# Fitting an antibody Fv to a RimI-like acetylase

How can a binder cover greasy side chains while accommodating the charges beside them? This site on the ribosomal protein S18 acetylase RimI-like enzyme from Hoyosella mixes aromatic rings, prolines and aliphatic groups with aspartates and arginines. All structures and binding outcomes here are computed rather than measured.

Target sequence: MTASPPHLVIRPIEARDFAAVSLITVESYRPFIRPDDDYFALLADTERRASASEIVVAEVSGQVVGSLTMVEWGSPYADVAQQDELEFRMIAVNPRARGHGVGTALVEYGIRVARARGRSRVVLSTMDVMVEARRIYDRLGFAEAPDRRWHPAISVLTFPLHRGATGQRSQQNSADDPRKVTESRDF

Starting Fv: VH: EVQLVQSGAEVKKPGSSVKVSCKASGGTSIVLIVSWVRQAPGQGLEWMGVILYGGDTTNYAQKFQGRVTITADESTSTAYMELSSLRSEDTAVYYCARIRSRFSLRFYWGQGTLVTVSS VL: NFMLTQPHSVSESPGKTVTISCTRSSGDFGNYVVQWYQQRPGSAPTTVIYEHIMRPSGVPDRFSGSIDSSSNSASLTISGLKTEDEADYYCQSFEKIKHVMVFGGGTKLTVL

Modelled complex:
């Protein structure tokens, strides 16, 4: 039994969210990373990351249950982005909210942002062992970019944003509002 | 804390070869990226090459292509750099620089190995 | 091929702030990871900034790194200078796919 919560809202991060986002992000990655890994300092420093990149939170009934960091090429937080790409980093969902489509909603939100900005692609890196996240990316149409891989345990995935359909016009209306989530799926 | 210990100083004749070792201790069993960098007396740092993930992939600076061989032994957490056809201008301190995390590009440096090439 | 240019030397008084620049001759820093190393005489380099802006544990928060894509440059800033900061500082550009390191020529910091 899975359905998108009717009150799921995706909005820009605010200072009151920093502690919750730090906790959710660290705990989402903890099973996959050595306890003494330097990466945890980056995962936990939400305030610094928010000052240099765009973080959105997923909120259900007033509670922050997930987040996504969107990073432009040239940012110090860009890991694999190339020019004209929007990069997703540090997507995280509270374990108690998993199975309710929050992760999918966050990724779809980010795709809408990239499209609204006229980017050519979305790009992200994902650990090969994070199989649940990989299912989301695969279902949404992300593809591997093996020529961009720099680590054997980490895949680089892209989502192309250009459509080749003849006669299509760019949409620039409220239907592309990145703050609205109308659909989610359970895994 | 990761400690990187390199082999001791060497004195070599022109035309010979040197092989410097770099062993990780005190922690990680993963040898991910090991770069070799040298520093001639009074000079800056010069990258020589890199080995990835247990020895199947190397990339050498063009200046050293054909003279340098970088290898690794994951079972002992040791990397090696061999430089052949030595010349007096190869006199330098040779450093290994390693990472231990696939999510962090923080390099840890060995103590350095002085190689003196003199006739 | 590109070069990283650093000033040969900088000096400043204890307690003051110094900034060491690192400028790339061609291409964009946005495609490369920028790192900074400190080297005292007779010693191996040590990392003071990695991945543009990150401080290793044990490095004081008075050390900070930044990049400026519009000027194709990176900077190391050291505030509250102490005499123990006197050292050579190297910037490094790291290309992730081919794992190539390019070093700047180094900057001697003197604390007067």
């Amino acid at each position: 039994m899975t359905a998108s919560p009717p009150h799921l809202v995706i909005r820009p991060i605010e200072a009151r969210d920093f502690a919750a986002v730090s906790l959710i992000t660290v705990e989402s990655y903890r099973p996959f990373i050595r306890p003494d890994d330097d990466y945890f300092a980056l995962l936990a420093d939400t305030e610094r990351r928010a000052s240099a990149s765009e973080i959105v939170v997923a909120e259900v009934s007033g509670q922050v249950v997930g987040s996504l960091t969107m990073v432009e090429w040239g940012s110090p937080y860009a890991d694999v982005a190339q020019q004209d790409e929007l990069e997703f980093r540090m997507i995280a969902v509270n374990p108690r909210a998993r199975g309710h489509g929050v992760g999918t909603a966050l990724v779809e939100y980010g795709i809408r942002v990239a499209r609204a900005r006229g980017r050519s692609r979305v790009v992200l890196s994902t650990m090969d062992v994070m199989v649940e996240a990989r299912r989301i990316y695969d279902r949404l149409g992300f593809a591997e970019a093996p020529d961009r891989r720099w680590h054997p345990a980490i895949s680089v995935l892209t989502f192309p944003l250009h459509r080749g359909a003849t006669g299509q016009r760019s949409q620039q209306n409220s239907a592309d509002d990145p703050r609205k989530v109308t659909e989610s799926r359970d895994f | 804390e990761v400690q990187l210990v390199q082999s001791g100083a060497e004195v070599k004749k022109p035309g010979s070869s040197v092989k410097v070792s770099c062993k990780a201790s005190g922690g990680t069993s993963i040898v991910l990226i090991v770069s070799w960098v040298r520093q001639a007396p009074g000079q800056g740092l010069e990258w020589m090459g890199v080995i990835l993930y247990g020895g199947d992939t190397t990339n050498y600076a063009q200046k050293f292509q054909g003279r340098v061989t970088i290898t690794a032994d994951e079972s002992t957490s040791t990397a090696y750099m061999e430089l052949s056809s030595l010349r007096s201008e190869d006199t330098a301190v040779y450093y290994c620089a390693r990472i231990r995390s696939r999510f962090s590009l923080r390099f840890y440096w060995g103590q350095g190995t002085l190689v003196t090439v003199s006739s | 091929n590109f070069m990283l240019t650093q000033p040969h030397s900088v000096s400043e008084s204890p307690g003051k702030t110094v900034t060491i620049s690192c400028t790339r001759s061609s291409g964009d820093f946005g495609n490369y990871v920028v790192q900074w190393y400190q080297q005292r005489p007779g010693s191996a380099p040590t990392t003071v900034i990695y991945e543009h802006i990150m401080r290793p544990s044990g490095v004081p928060d008075r050390f900070s790194g930044s990049i400026d894509s519009s000027s194709n440059s990176a900077s190391l800033t050291i505030s509250g200078l102490k005499t123990e900061d006197e050292a050579d500082y190297y910037c490094q550009s790291f290309e992730k796919i081919k794992h190539v390191m390019v070093f700047g020529g180094g900057t001697k910091l003197t604390v007067l």

The prefixes H: and L: mark the binder's heavy and light chains, and target residues have no prefix. Numbering is sequential along each chain.

## Design 1: L:histidine 99 to isoleucine

Q: What does an aliphatic side chain do here in CDR-L3?

A: The predicted effect is strongly negative. In the starting design, our first baseline, L:His99 lies against Trp150 and hydrogen-bonds to its backbone. Isoleucine has neither a ring nor polar side-chain atoms, which may matter, but the variant cannot be placed reliably.

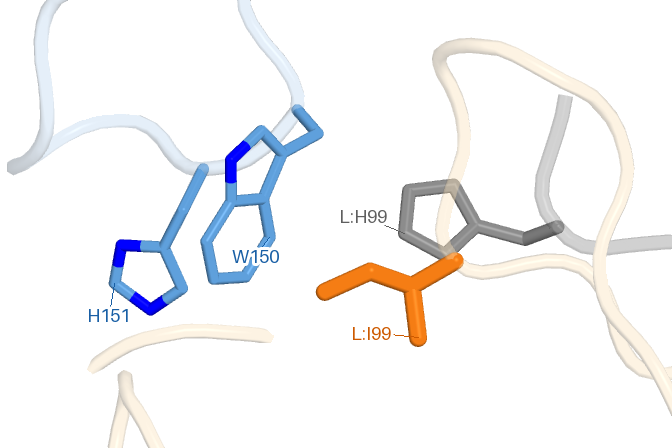
L:histidine 99 to isoleucine near Trp150 and His151, with the old side chain gray, the new one orange and target residues blue. Here and below, any dashes link polar atoms that lie close in one sampled model; only those that persist from model to model count as bonds in the text.

## Design 2: L:isoleucine 53 to arginine

Q: Does a positive charge suit this CDR-L2 position?

A: The design scores far below the baseline. L:Ile53 nestles against Arg48, Pro76 and Tyr77, with a backbone hydrogen bond to Arg48. Repulsion from Arg48 is a plausible cause, though no trustworthy pose emerges.

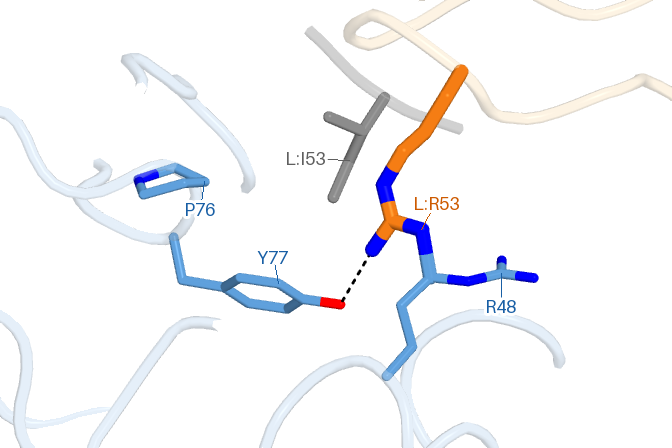
L:isoleucine 53 to arginine, with Arg48, Pro76 and Tyr77.

## Design 3: L:aspartate 28 to valine and L:histidine 99 to phenylalanine

Q: What follows when both positions turn nonpolar?

A: The calculation strongly disfavors the pair. L:Asp28 in CDR-L1 originally meets Trp73, and L:His99 meets Trp150; the new contacts are uncertain. Keeping a ring at L:99 does not save this design, but neither substitution can be blamed alone.

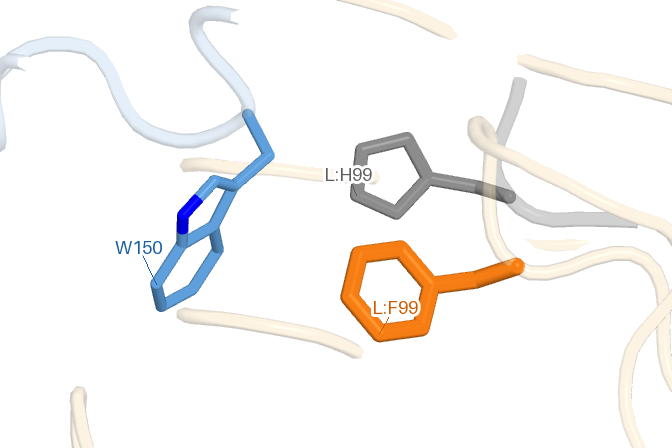
L:histidine 99 to phenylalanine beside Trp150.

## Design 4: L:tyrosine 50 to isoleucine

Q: Can a smaller residue replace this framework tyrosine?

A: The modelled interface deteriorates sharply. L:Tyr50 only grazes Asp38, and the variant has no dependable pose, so the contacts do not explain the loss.

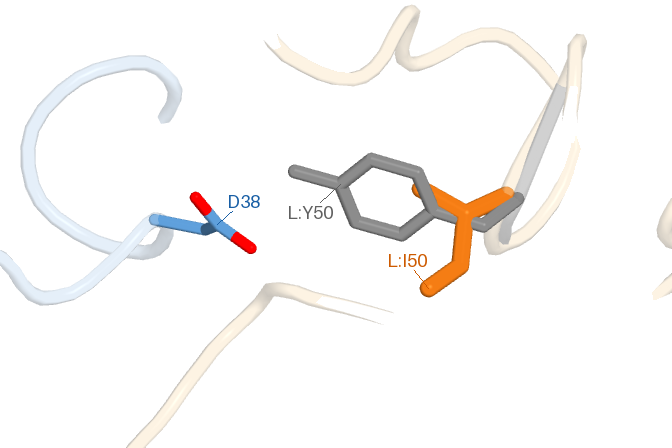
L:tyrosine 50 to isoleucine near Asp38, with the variant laid onto the earlier pose.

## Design 5: L:lysine 96 to asparagine

Q: How does a neutral amide fare here in CDR-L3?

A: The modelled interaction gets much weaker. L:Lys96 forms a salt bridge with Asp79, hydrogen-bonds to its backbone and rests against Trp150. Asparagine probably lacks the charge and reach for these roles, although its placement is unresolved.

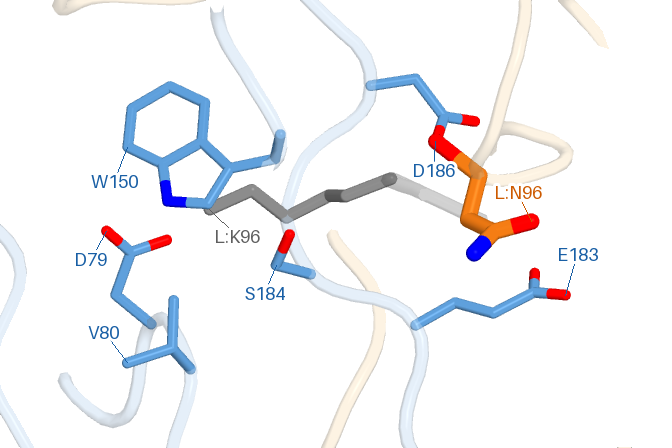
L:lysine 96 to asparagine, with target residues including Asp79, Val80 and Trp150.

## Design 6: L:asparagine 31 to threonine

Q: What does exchanging small polar residues in CDR-L1 do?

A: The predicted effect is neutral, and the start remains the baseline. A glancing contact with Gln82 gives way to equally faint ones with Trp73 and Ala81. Elsewhere, packing on Asp38 and Leu42 appears, while losses include the L:His99 hydrogen bond, suggesting that this bond alone does not explain design 1.

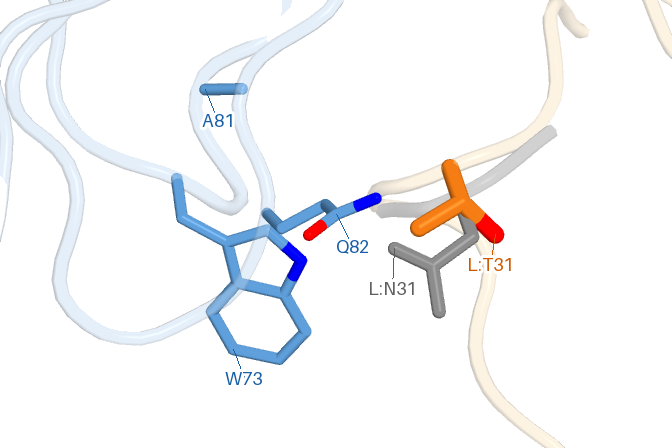
L:asparagine 31 to threonine, with Trp73, Ala81 and Gln82.

## Design 7: H:arginine 100 to asparagine

Q: What happens when CDR-H3 gives up this charge?

A: The modelled interface improves, and this design becomes the baseline. H:Arg100 pairs with Asp36 but sits near the like charge of Arg34; asparagine just brushes Asp36, Asp37 and Asp38. The pose shifts, bringing H:Ser104 and H:Tyr108 against Asp38, which loses its salt bridge to H:Arg106. Relief of repulsion and the new packing may outweigh the lost ion pairs.

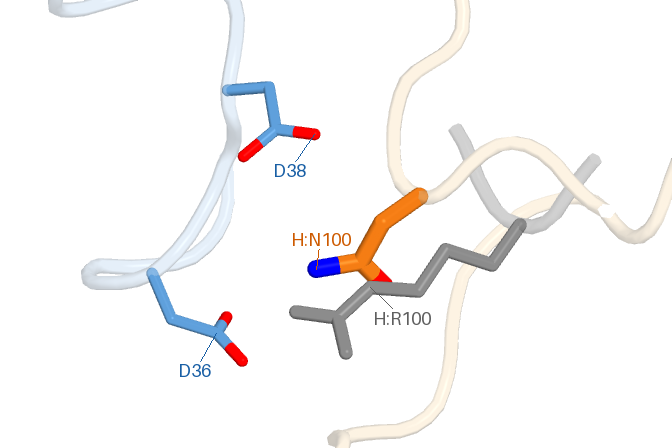
H:arginine 100 to asparagine near Asp36 and Asp38.

## Design 8: L:histidine 52 to lysine

Q: How does a flexible amine fare in CDR-L2?

A: The predicted effect is positive, so lysine joins the baseline. It keeps histidine's contact with Pro76 and adds hydrogen bonds to the backbones of Ser75 and Ala78. Its length probably lets the amine reach this loop's carbonyl oxygens.

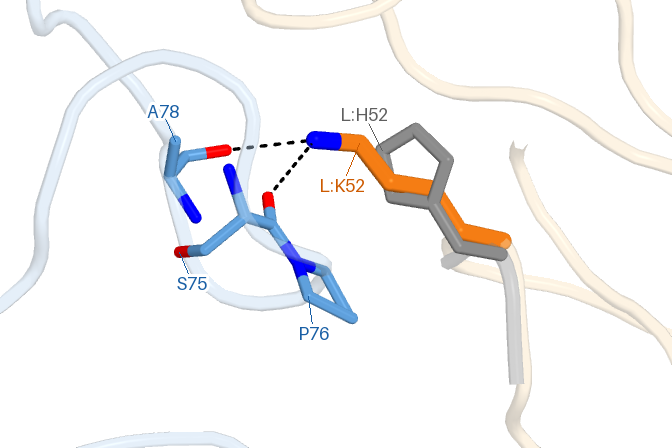
L:histidine 52 to lysine, with Ser75, Pro76 and Ala78.

## Design 9: H:phenylalanine 103 to serine

Q: Does a small polar residue suit the middle of CDR-H3?

A: The design scores below the baseline. H:Phe103 touches Tyr39, Met127, Trp150 and Ile154, whereas serine retains only Tyr39. Leaving this hydrophobic patch uncovered likely costs more than the restored salt bridge between H:Arg106 and Asp38 returns.

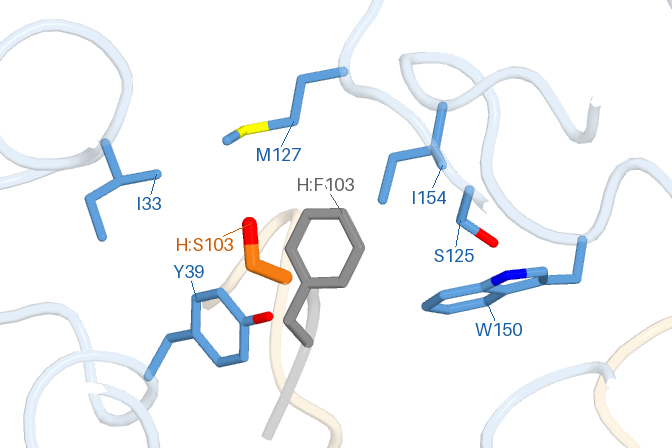
H:phenylalanine 103 to serine, with target residues including Tyr39, Met127, Trp150 and Ile154.

## Design 10: H:tyrosine 53 to phenylalanine

Q: Does this CDR-H2 hydroxyl matter?

A: The design scores level with the baseline, and tyrosine stays. Either ring sits against His151 and Pro152, so the hydroxyl appears to add little in this setting.

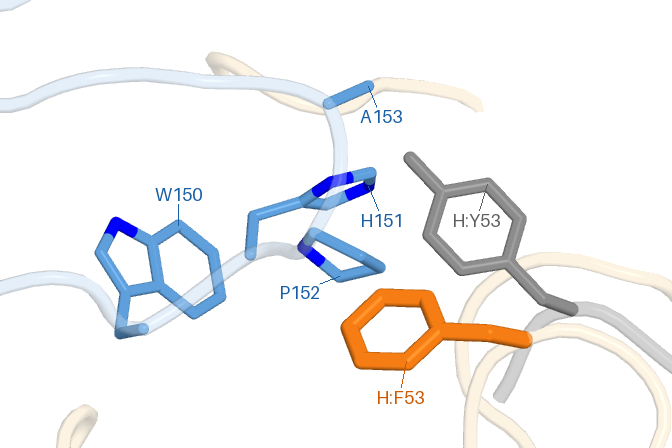
H:tyrosine 53 to phenylalanine beside Trp150, His151, Pro152 and Ala153.

## Design 11: H:isoleucine 30 to leucine and L:histidine 99 to aspartate

Q: What comes of pairing an isomer swap in CDR-H1 with an acid in CDR-L3?

A: The modelled interaction gets weaker. H:Ile30 leans on Arg34 and L:His99 lightly touches Trp150, while neither replacement holds a steady contact. Gains elsewhere, including a hydrogen bond from H:Arg102 to His151, apparently fail to compensate. Either substitution could be responsible.

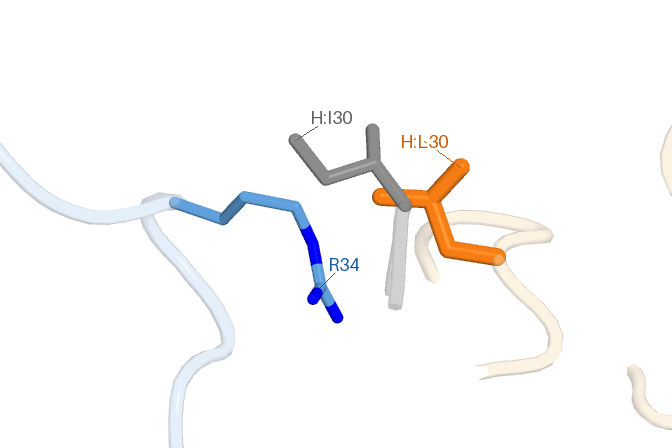
H:isoleucine 30 to leucine near Arg34, with the old binder laid onto the new pose.

## Design 12: H:arginine 102 to tyrosine and L:isoleucine 53 to aspartate

Q: How do a ring in CDR-H3 and an acid in CDR-L2 combine?

A: The pair is disfavored by the calculation. H:Tyr102 keeps arginine's contacts with His151 and Ile154 and adds Met127 and Ala153. L:Asp53 gains a salt bridge to Arg48 but gives up isoleucine's packing against Arg48, Pro76 and Tyr77. That loss may dominate, though the two effects are not separated.

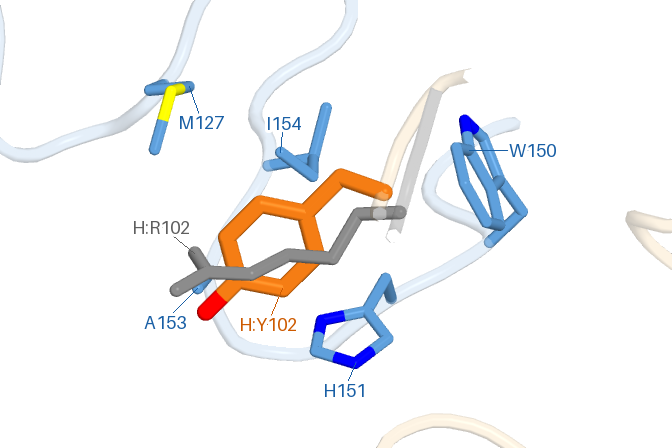
H:arginine 102 to tyrosine, with Met127, Trp150, His151, Ala153 and Ile154.

## Design 13: H:arginine 102 to isoleucine and H:phenylalanine 103 to leucine

Q: What do adjacent aliphatic residues do in CDR-H3?

A: The calculation favors the pair, and both enter the baseline. H:Ile102 adds Trp150 to the existing contacts with His151 and Ile154. H:Leu103 keeps Tyr39 and Met127 but releases Trp150 and Ile154. The two seem to share the hydrophobic patch, and neither earns the credit alone. Elsewhere, H:Ile33 reaches Trp150 and H:Asn100 gains a hydrogen bond to Arg34.

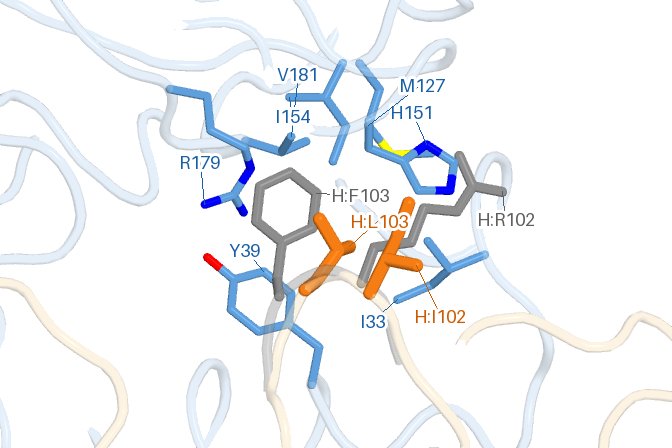
H:arginine 102 to isoleucine and H:phenylalanine 103 to leucine, with target residues including Tyr39, Met127, His151 and Ile154.

## Design 14: H:valine 31 to leucine

Q: What does a longer side chain do here in CDR-H1?

A: The modelled interaction is essentially unchanged, so valine stays. Neither residue contacts the target consistently. Arg34 loses its packing with H:Thr28 and a hydrogen bond with H:Asn100, at no evident cost.

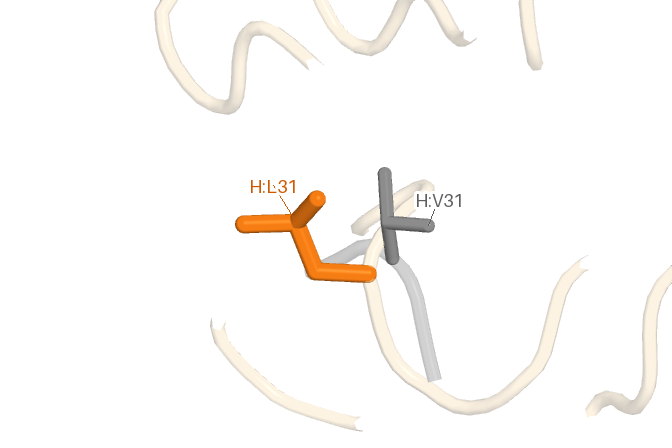
H:valine 31 to leucine, with no target residue close enough to draw.

## The resulting Fv

Design 13 is the best overall, scoring far above the start with a confidently predicted interface. It carries the new residues H:Asn100, H:Ile102, H:Leu103 and L:Lys52.

Final Fv: VH: EVQLVQSGAEVKKPGSSVKVSCKASGGTSIVLIVSWVRQAPGQGLEWMGVILYGGDTTNYAQKFQGRVTITADESTSTAYMELSSLRSEDTAVYYCARINSILSLRFYWGQGTLVTVSS VL: NFMLTQPHSVSESPGKTVTISCTRSSGDFGNYVVQWYQQRPGSAPTTVIYEKIMRPSGVPDRFSGSIDSSSNSASLTISGLKTEDEADYYCQSFEKIKHVMVFGGGTKLTVL

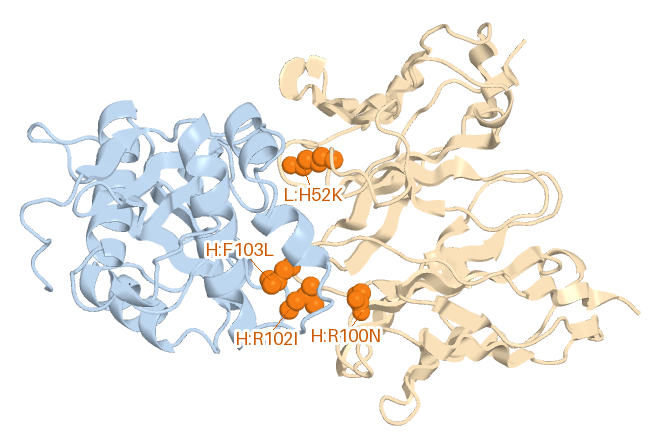
The whole final complex, with the target pale blue, the binder pale orange and side chains that differ from the start as orange spheres.

## What this target wants

In CDR-H3, the predictions favor a neutral amide at H:100, near Arg34 and Asp36, and aliphatic residues at H:102 and H:103 that together cover Tyr39, Met127, Trp150 and Ile154. At H:53, either tested aromatic ring serves against His151 and Pro152.

In the light chain, they favor lysine at L:52 for the backbone around Ala78, lysine at L:96 for Asp79, and isoleucine at L:53 against Arg48, Pro76 and Tyr77. They also favor keeping L:Tyr50 near Leu42 and L:His99 beside Trp150.

The calculations argue against shrinking H:103 to serine, replacing L:Lys96 with a short amide, or putting charge at L:53, although aspartate there is tested only in a pair. A salt bridge alone does not assure a better predicted interface, so weigh it against neighboring charges and the packing it displaces.